The target was bacterial molybdopterin synthase catalytic subunit 1.

Target sequence: MANVVAEGAYPYCRLTDQPLSVDEVLAAVSGPEQGGIVIFVGNVRDHNAGHDVTRLFYEAYPPMVIRTLMSIIGRCEDKAEGVRVAVAHRTGELQIGDAAVVIGASAPHRAEAFDAARMCIELLKQEVPIWKKEFSSTGAEWVGDRP

Starting minibinder sequence: MDLKRVKKAEKLIKKYKKQKDKVIEKQRKAVRRLLAGTQSKKENEKDEKLAMKLKKKEVKIKKKKEKALKELEEAKQ

This is the structural model for those sequences.
């Protein structure tokens, strides 16, 4: 409760400055009819464009981010019957190796679960208004997205 | 290697990086106004729409930069 910056009531959607829980995301997309589950974890890496990355900071306006995530989840779930999608995203300061985002996607069969996970990842990259600042040995730079 | 194509692609990549940085700065300014919590409901709605519009523009610039990076690789072959 105190460690959550923002969350959606339904479906599972969280923006938090605390470590993300793969288990919570997995539970949110689990069910007796969900035969296929895909988990994607986006971790902070130690290299970017030839520079050492030492840590990151994510800046976000929570109401805007949560509305965008809820829209993305809804669109992904609408692609096929029985699809469930959950997203948790980190905000604030992150260290190398921390999870920045955890996505869960499930469906009765694995093909639809993979499709939903891929779609969710791509829509997040395209639409979610979260900005990161990368810190390195040479300075700091605000980065929107990278290919 | 086609040196004219290489230099043209490198120039475009540098151009798109500058455009992307400007767009990100505008997005950050809108987001910081939202975070400050000092604006009316209508002003917040305007800044949210602006930030989302600029996010779309950032994505378009990213795609152009990706195309220029592919052209650079082809020109070096």
């Amino acid at each position: 409760m105190a460690n959550v910056v923002a969350e959606g009531a339904y479906p599972y959607c969280r923006l938090t400055d605390q470590p993300l829980s793969v288990d919570e995301v997995l539970a949110a997309v689990s069910g007796p009819e969900q035969g296929g589950i895909v988990i994607f974890v986006g971790n902070v890496r130690d290299h970017n464009a030839g520079h050492d990355v030492t840590r990151l900071f994510y800046e976000a306006y929570p109401p805007m981010v949560i509305r965008t995530l809820m829209s993305i989840i809804g669109r992904c779930e609408d692609k096929a019957e029985g699809v469930r999608v959950a997203v948790a995203h980190r905000t604030g300061e992150l260290q190398i190796g921390d999870a920045a985002v955890v996505i869960g996607a499930s469906a009765p069969h694995r093909a639809e679960a993979f499709d939903a996970a891929r779609m969710c990842i791509e829509l997040l990259k395209q639409e979610v208004p979260i900005w990161k600042k990368e810190f390195s040995s040479t300075g700091a730079e605000w980065v929107g997205d990278r290919p | 290697m086609d040196l004219k194509r290489v230099k043209k692609a490198e120039k475009l990549i540098k151009k798109y990086k500058k455009q992307k940085d400007k767009v990100i700065e505008k997005q950050r300014k809108a987001v910081r106004r939202l975070l400050a919590g000092t604006q009316s409901k209508k002003e917040n709605e305007k800044d949210e729409k602006l930030a989302m519009k600029l996010k779309k523009k950032e994505v378009k610039i990213k795609k152009k930069k990706e195309k220029a990076l592919k052209e650079l690789e082809e020109a070096k072959q």

All structures and binding outcomes here were computed, and none was checked by experiment.

Round 1 put histidine in place of the binder's Leu35, which had rested on the target's Glu59 and Tyr61, and lysine in place of Glu48, which had touched target Tyr61 and Met64 and formed a salt bridge with Arg67. Binding-wise, the variant was predicted to be greatly impaired. It had no reliable docked position, perhaps partly because lysine brought a positive charge toward an arginine.

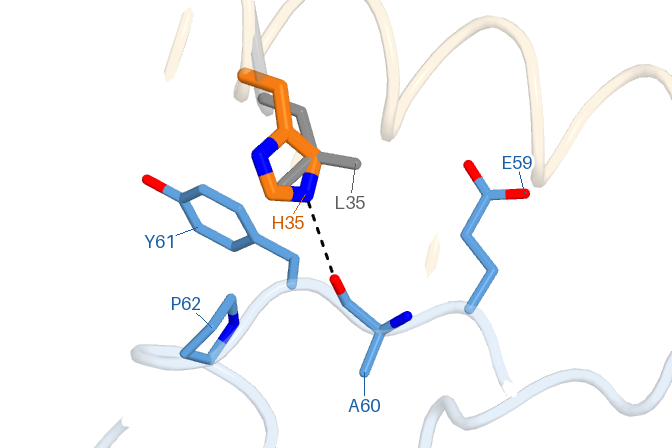
Histidine (orange) in place of Leu35 (gray), with target Glu59, Ala60, Tyr61 and Pro62 (blue). Dashes in these pictures mark polar contacts in a single prediction; the discussion ignores those that don't recur across predictions.

Round 2 tried histidine in place of Glu48 and leucine in place of Arg28, which had paired with target Glu59 and lain against Trp142. In silico, these mutations lowered affinity. The binder could not be placed with confidence, plausibly because each of its helices had lost a salt bridge.

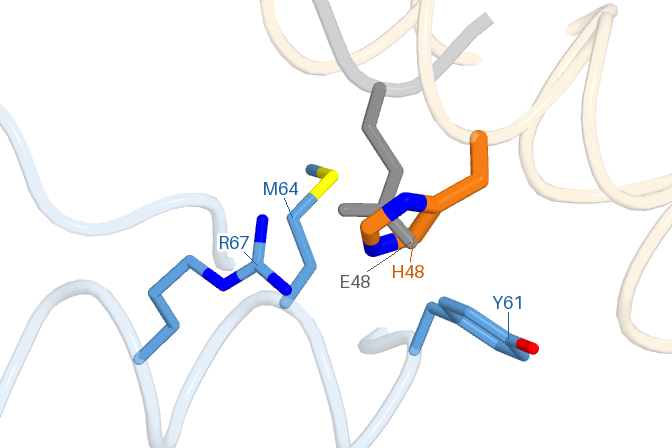
Histidine in place of Glu48, with target Tyr61, Met64 and Arg67.

Round 3 changed two neighbours of target Tyr61, with tryptophan in place of Leu34 and phenylalanine in place of Glu48. The modelled variant seemed to bind far less strongly than the incumbent. No dependable complex emerged; crowding by the rings or loss of the negative charge may have contributed.

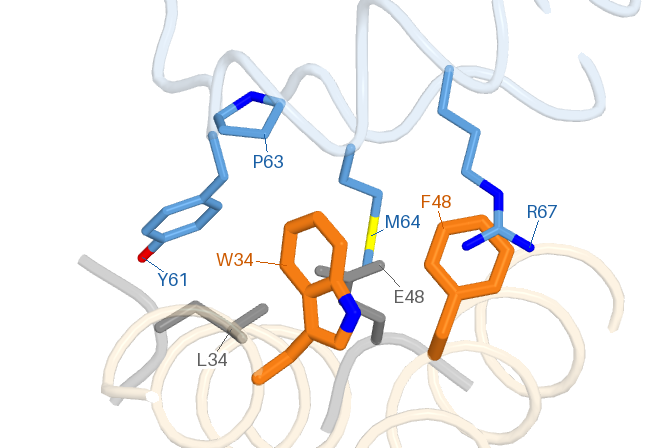
Phenylalanine in place of Glu48 and tryptophan in place of Leu34, with target Tyr61, Met64 and Arg67.

Round 4 put valine in place of Arg28 and tyrosine in place of Leu35, both formerly against target Glu59, and serine in place of the binder's Val59, which had touched target Gln126. Predicted binding was impaired. The docking was too uncertain to show why, although valine could not have kept arginine's salt bridge.

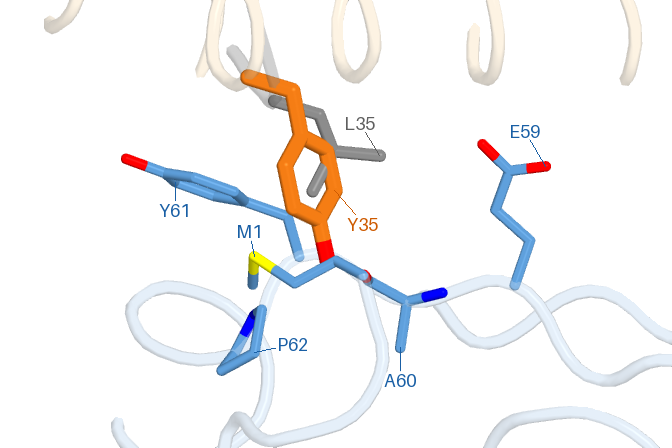
Tyrosine in place of Leu35, with target Glu59, Ala60 and Tyr61.

Round 5 brought lysine in place of Arg28, glycine in place of Lys55 and asparagine in place of Lys62. Lys55 had lain against target Glu127, and Lys62 had paired with target Asp145. In silico, affinity fell sharply. No contacts could be trusted, but glycine, which tends to destabilize helices, was one possible cause.

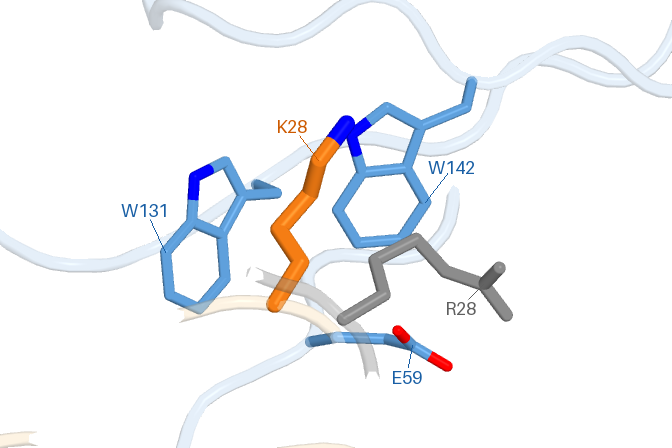
Lysine in place of Arg28, with target Glu59, Trp131 and Trp142.

Round 6 tried glutamate in place of Val31, isoleucine in place of Val59 and glutamine in place of Lys62, which had met target Trp131, Gln126 and Asp145 respectively. The modelled variant seemed to bind about as strongly as the incumbent, which stayed. Glu31 and Ile59 kept those partners, while Gln62 only grazed target Asp145 and Pro147, suggesting that this salt bridge was dispensable.

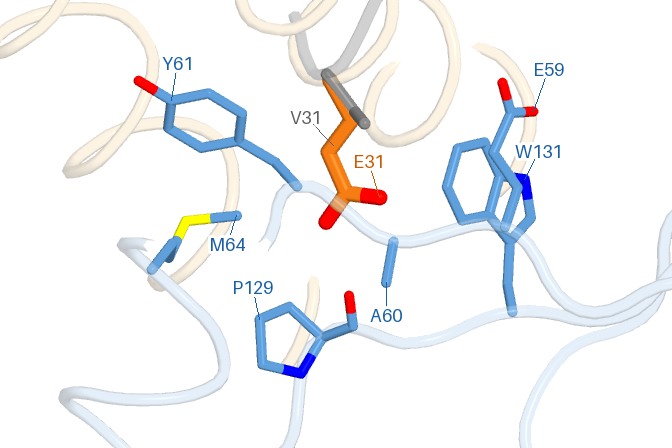
Glutamate in place of Val31, with target Tyr61 and Trp131.

Round 7 put phenylalanine in place of Ile24, which had skimmed target Trp131 and Trp142 through Gly144, and tryptophan in place of Glu66, which had no lasting partner. Binding-wise, the prediction was essentially unchanged, and neither mutation was kept. Phe24 settled against target Trp131, Trp142 and Gly144, binder Lys55 paired with target Asp145, and Trp66 found no stable contact. Added contacts thus did not guarantee a better design.

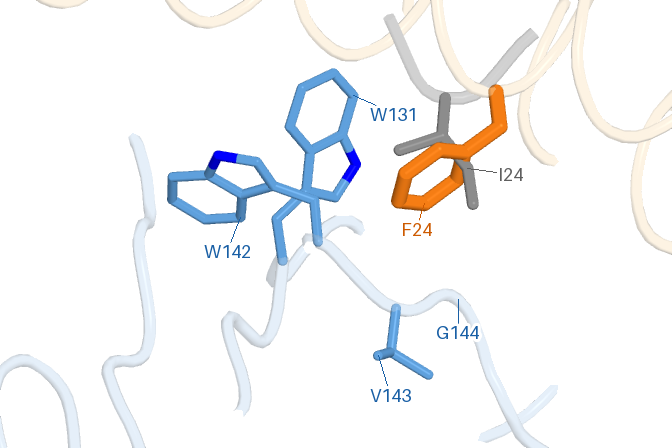
Phenylalanine in place of Ile24, with target Trp131, Trp142, Val143 and Gly144.

Round 8 combined phenylalanine in place of Glu48, the partner of target Arg67, with glutamate in place of Val59, beside target Gln126. In silico, the pair lowered affinity. The binding mode was unresolved, as after each earlier replacement of Glu48, which pointed to its salt bridge without isolating it.

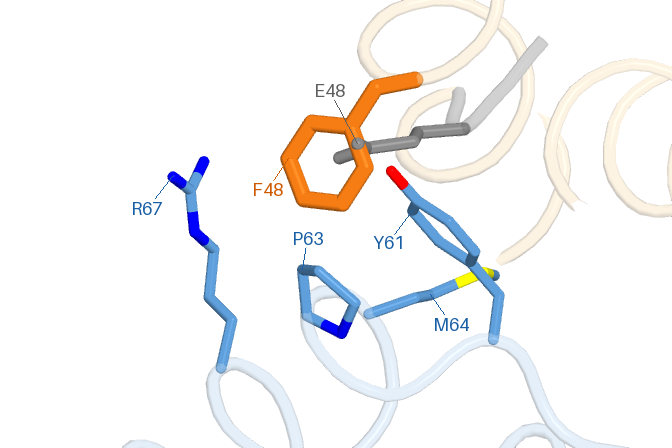
Phenylalanine in place of Glu48, with target Tyr61, Met64 and Arg67.

Round 9 tried isoleucine in place of Leu34 and leucine in place of Val59, which had touched target Tyr61 and Gln126 respectively. The modelled variant seemed to bind less strongly than the incumbent and had no convincing placement. Both mutations preserved hydrophobicity, so side-chain shape may have mattered.

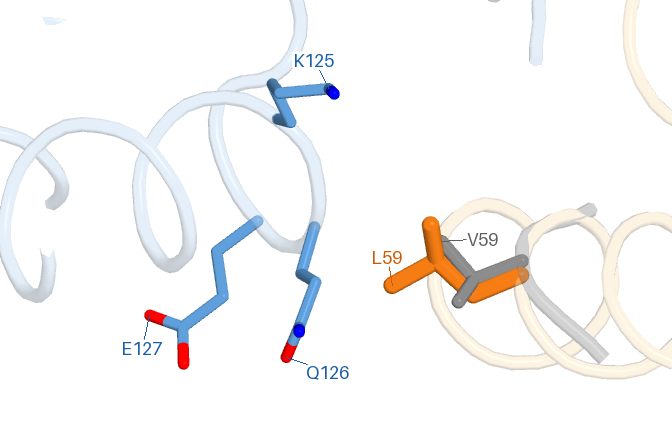
Leucine in place of Val59, overlaid on the earlier design's pose, with target Lys125, Gln126 and Glu127.

Round 10 put asparagine in place of Lys62, proline in place of Glu66 and tyrosine in place of Leu69. Of these, only Lys62 had steadily engaged the target, at Asp145. Predicted binding was improved, and the variant replaced the starting design as the incumbent. Asn62 hydrogen-bonded to the backbone of target Asp145, Pro66 met target Pro147, and binder Ile24 reached target Val143, while Tyr69 made no lasting contact. A closer fit to this target loop probably helped, though asparagine had not rescued the round 5 combination.

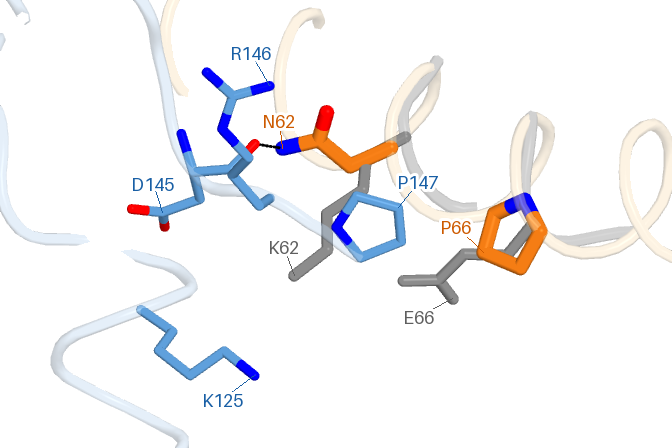
Asparagine in place of Lys62 and proline in place of Glu66, with target Asp145 and Pro147.

Round 11 brought phenylalanine in place of Lys20, which had touched target Gly144 and hydrogen-bonded to the Asp145 backbone, and methionine in place of Pro66, beside target Pro147. In silico, affinity rose, and both were carried forward. Phe20 lay on target Val143 and Gly144, and Met66 on target Arg146 and Pro147. Among other shifts, binder Ile24 moved from target Val143 to Trp142, and binder Glu58 switched its hydrogen bond from target Asp145 to Trp131. Nonpolar cover for the loop may have helped, as may removing a proline from a helix.

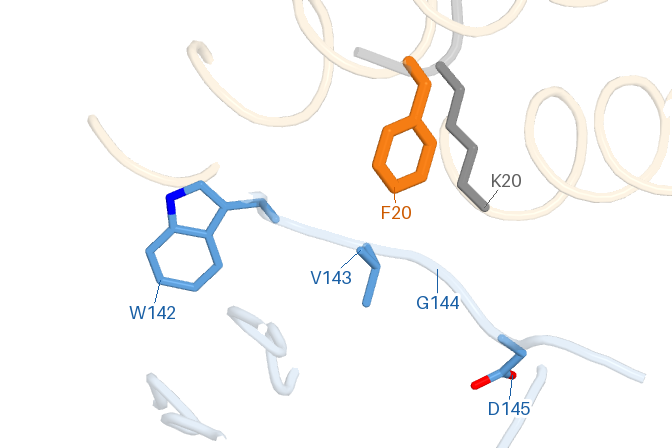
Phenylalanine in place of Lys20, with target Trp142 through Asp145.

Round 12 tried tyrosine in place of Met52, which had sat against target Met64 and Pro129, and glutamine in place of Val59, beside target Gln126. The modelled variant seemed to bind far less strongly than the incumbent. Tyr52 hydrogen-bonded to target Thr68 and the Met64 backbone but left Pro129, while Gln59 kept its partner. A rigid, polar-tipped ring may have suited this nonpolar patch less than flexible methionine did.

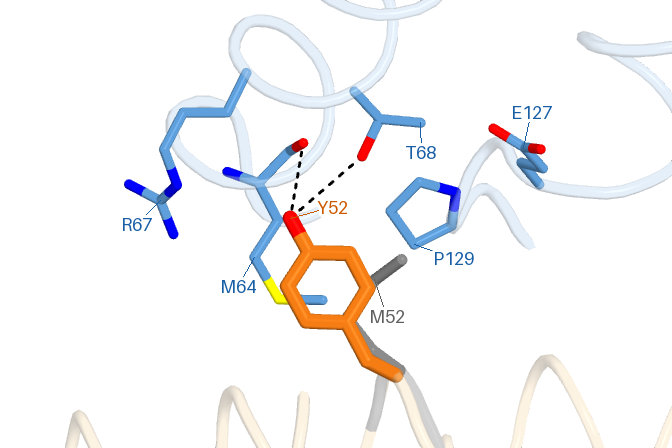
Tyrosine in place of Met52, with target Met64, Thr68 and Pro129.

Round 13 put leucine in place of Phe20, lysine in place of Arg32 and valine in place of Ala51. The old residues had respectively covered target Val143 and Gly144, brushed Glu59 and touched Met64. Binding-wise, the variant was predicted to be impaired. Val51 reached target Met64 and Trp131, but Leu20 and Lys32 held no stable contacts. Losing the ring on the loop probably outweighed any gain.

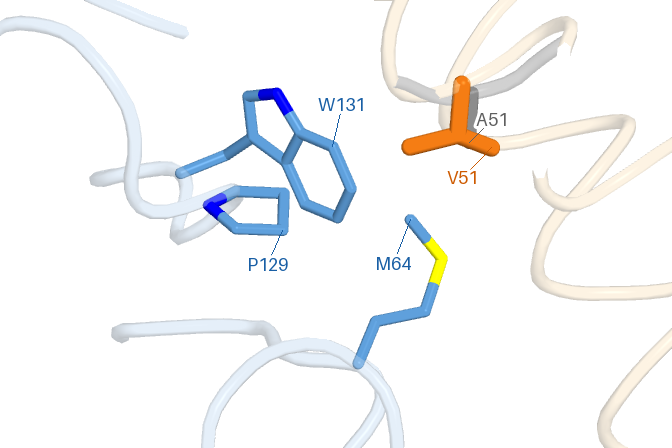
Valine in place of Ala51, with target Met64, Pro129 and Trp131.

Round 14 brought arginine in place of Lys17, isoleucine in place of Met52 and lysine in place of Asn62. On the target, the first had paired with Glu141, the second had touched Met64 and Pro129, and the third had held Gly144 and the Asp145 backbone. In silico, affinity dropped steeply. Arg17 lost its partner, Ile52 only grazed target Met64, and Lys62 touched target Asp145 without the hydrogen bond. Binder Phe20, Ile24 and Glu58 also lost contacts, suggesting that the interface had loosened in several places.

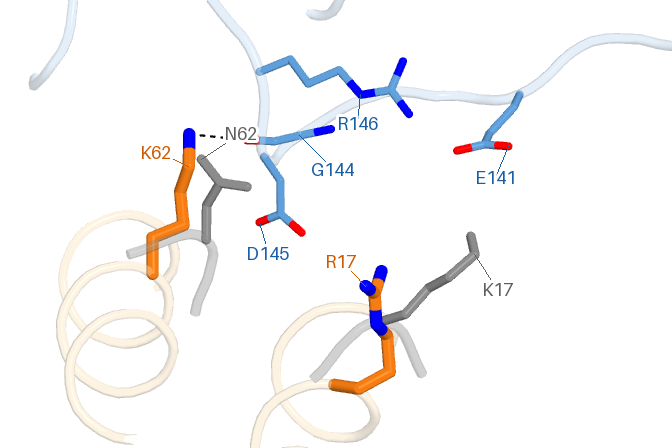
Lysine in place of Asn62 and arginine in place of Lys17, with target Glu141, Gly144 and Asp145.

Round 15 tried methionine in place of Gln27, which had touched and hydrogen-bonded to target Trp131, and valine in place of Ala51, beside target Met64. The modelled variant seemed to bind more strongly than the incumbent and succeeded it. Met27 lay against target Trp131, and Val51 spanned target Met64 and Pro129. Trp131 lost its hydrogen bonds to binder positions 27 and 58 but gained contact with binder Ile24 and Arg28, while Phe20 reached target Trp142. Nonpolar enclosure apparently repaid the lost bonds. Valine had also appeared in round 13, so its own contribution remained uncertain.

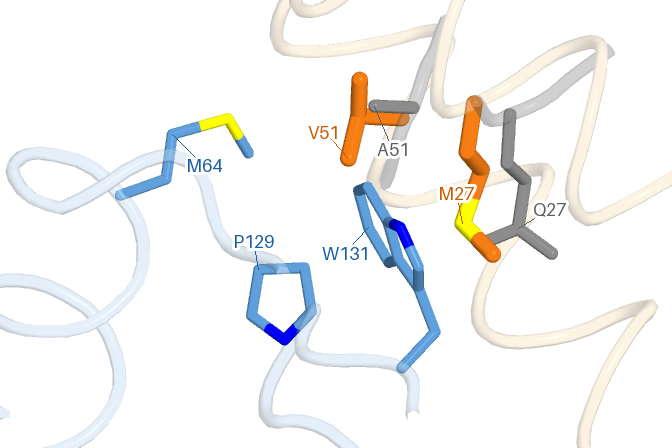
Valine in place of Ala51 and methionine in place of Gln27, with target Met64, Pro129 and Trp131.

Round 16 put lysine in place of Met27, on target Trp131, and phenylalanine in place of Val31, on target Tyr61 and Trp131. Predicted binding was severely impaired. Both positions kept their partners, with Lys27 adding a salt bridge to target Glu59 and Phe31 reaching target Glu59 and Ala60. However, binder Val51 and Lys55 left target Pro129, and Arg28 left target Trp131. The larger ring may have wedged the surfaces apart, or the lysine's charge may have been costly to bury.

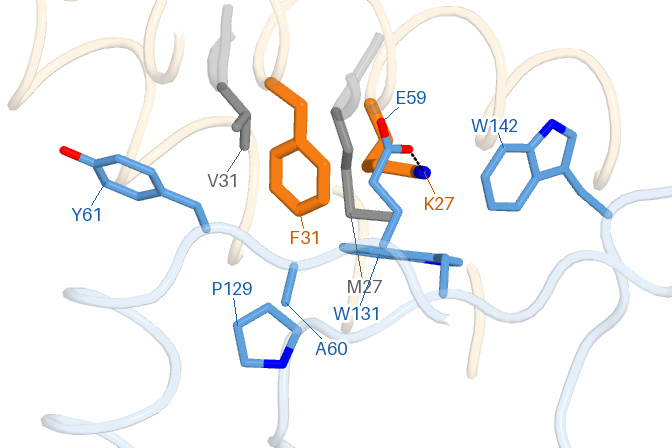
Phenylalanine in place of Val31 and lysine in place of Met27, with target Glu59, Tyr61 and Trp131.

Round 17 brought valine in place of Leu34 and tyrosine in place of Leu35, both on target Tyr61, and glutamine in place of Glu48, which had engaged target Met64 and Arg67. In silico, the mutations lowered affinity. All three new residues touched target Tyr61, but the salt bridge to Arg67 became a hydrogen bond, and binder Val51 and Lys55 slipped off target Pro129. Either loss could have contributed.

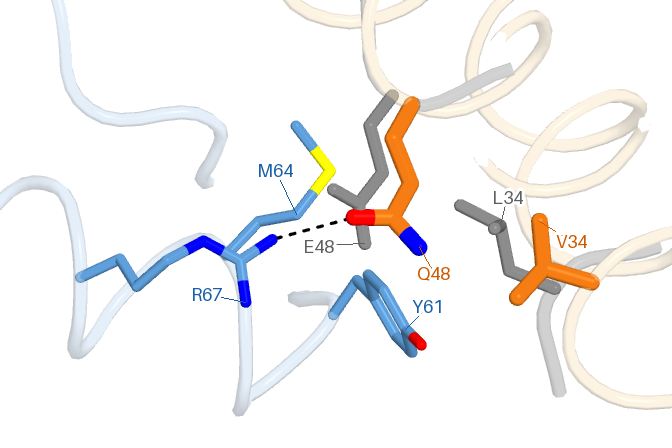
Glutamine in place of Glu48 and valine in place of Leu34, with target Tyr61, Met64 and Arg67.

Round 18 tried histidine in place of Val31, against target Tyr61 and Trp131, and valine in place of Glu48, against target Met64 and Arg67. The modelled variant seemed to bind far less strongly than the incumbent. His31 added contacts with target Glu59 and Ala60, including a hydrogen bond to the latter's backbone, while Val48 kept only target Met64. The missing salt bridge and the bulk at position 31 were both plausible causes.

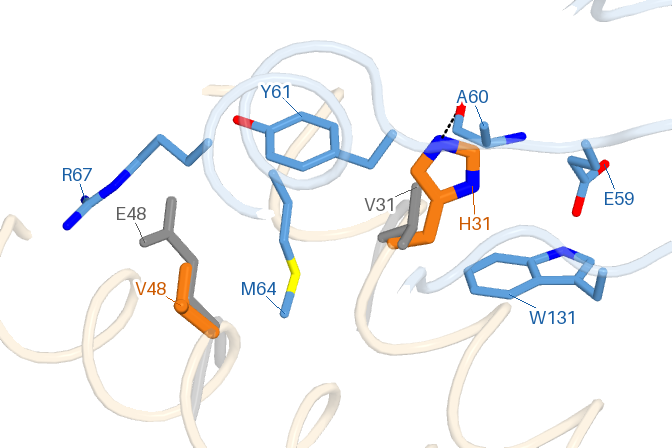
Histidine in place of Val31 and valine in place of Glu48, with target Ala60, Tyr61, Met64, Arg67 and Trp131.

The best design came from round 15 and carried Phe20, Met27, Val51, Asn62, Met66 and Tyr69. It was predicted to bind far better than the starting design, with a confidently modelled interface.

Final sequence: MDLKRVKKAEKLIKKYKKQFDKVIEKMRKAVRRLLAGTQSKKENEKDEKLVMKLKKKEVKINKKKMKAYKELEEAKQ

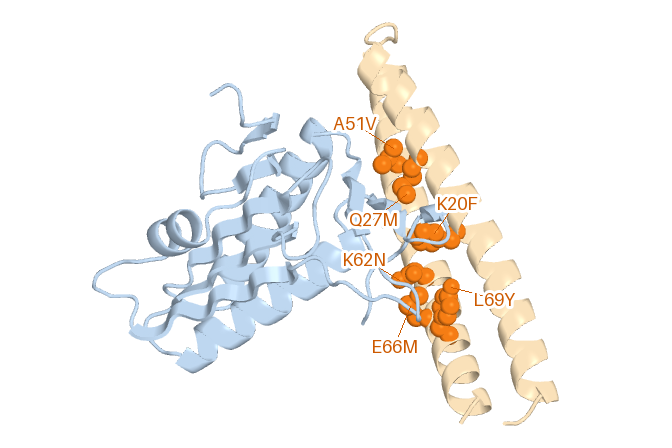
The final complex, with the target pale blue, the binder pale orange and side chains that differ from the start as orange spheres.

The predictions favored a nonpolar centre, with binder Ile24, Met27 and Val31 around target Trp131, Leu34 and Leu35 on target Tyr61, and Val51 and Met52 on target Met64 and Pro129. Beside it, they retained Lys55 along target Glu127 through Pro129 and a beta-branched residue at position 59 against target Gln126. Along target Trp142 through Pro147, they favored an aromatic ring at binder position 20, a backbone-bonding asparagine at 62 and methionine at 66. Salt bridges completed the interface, joining binder Lys17, Arg28 and Glu48 to target Glu141, Glu59 and Arg67 respectively.

Because mutations always came in groups, these preferences remained inferences. The predictions argued most consistently against replacing binder Glu48, and also against replacing Arg28, Leu34, Leu35 or Met52, or putting a ring at position 31. They disfavored variants that gained polar bonds while giving up packing against target Pro129.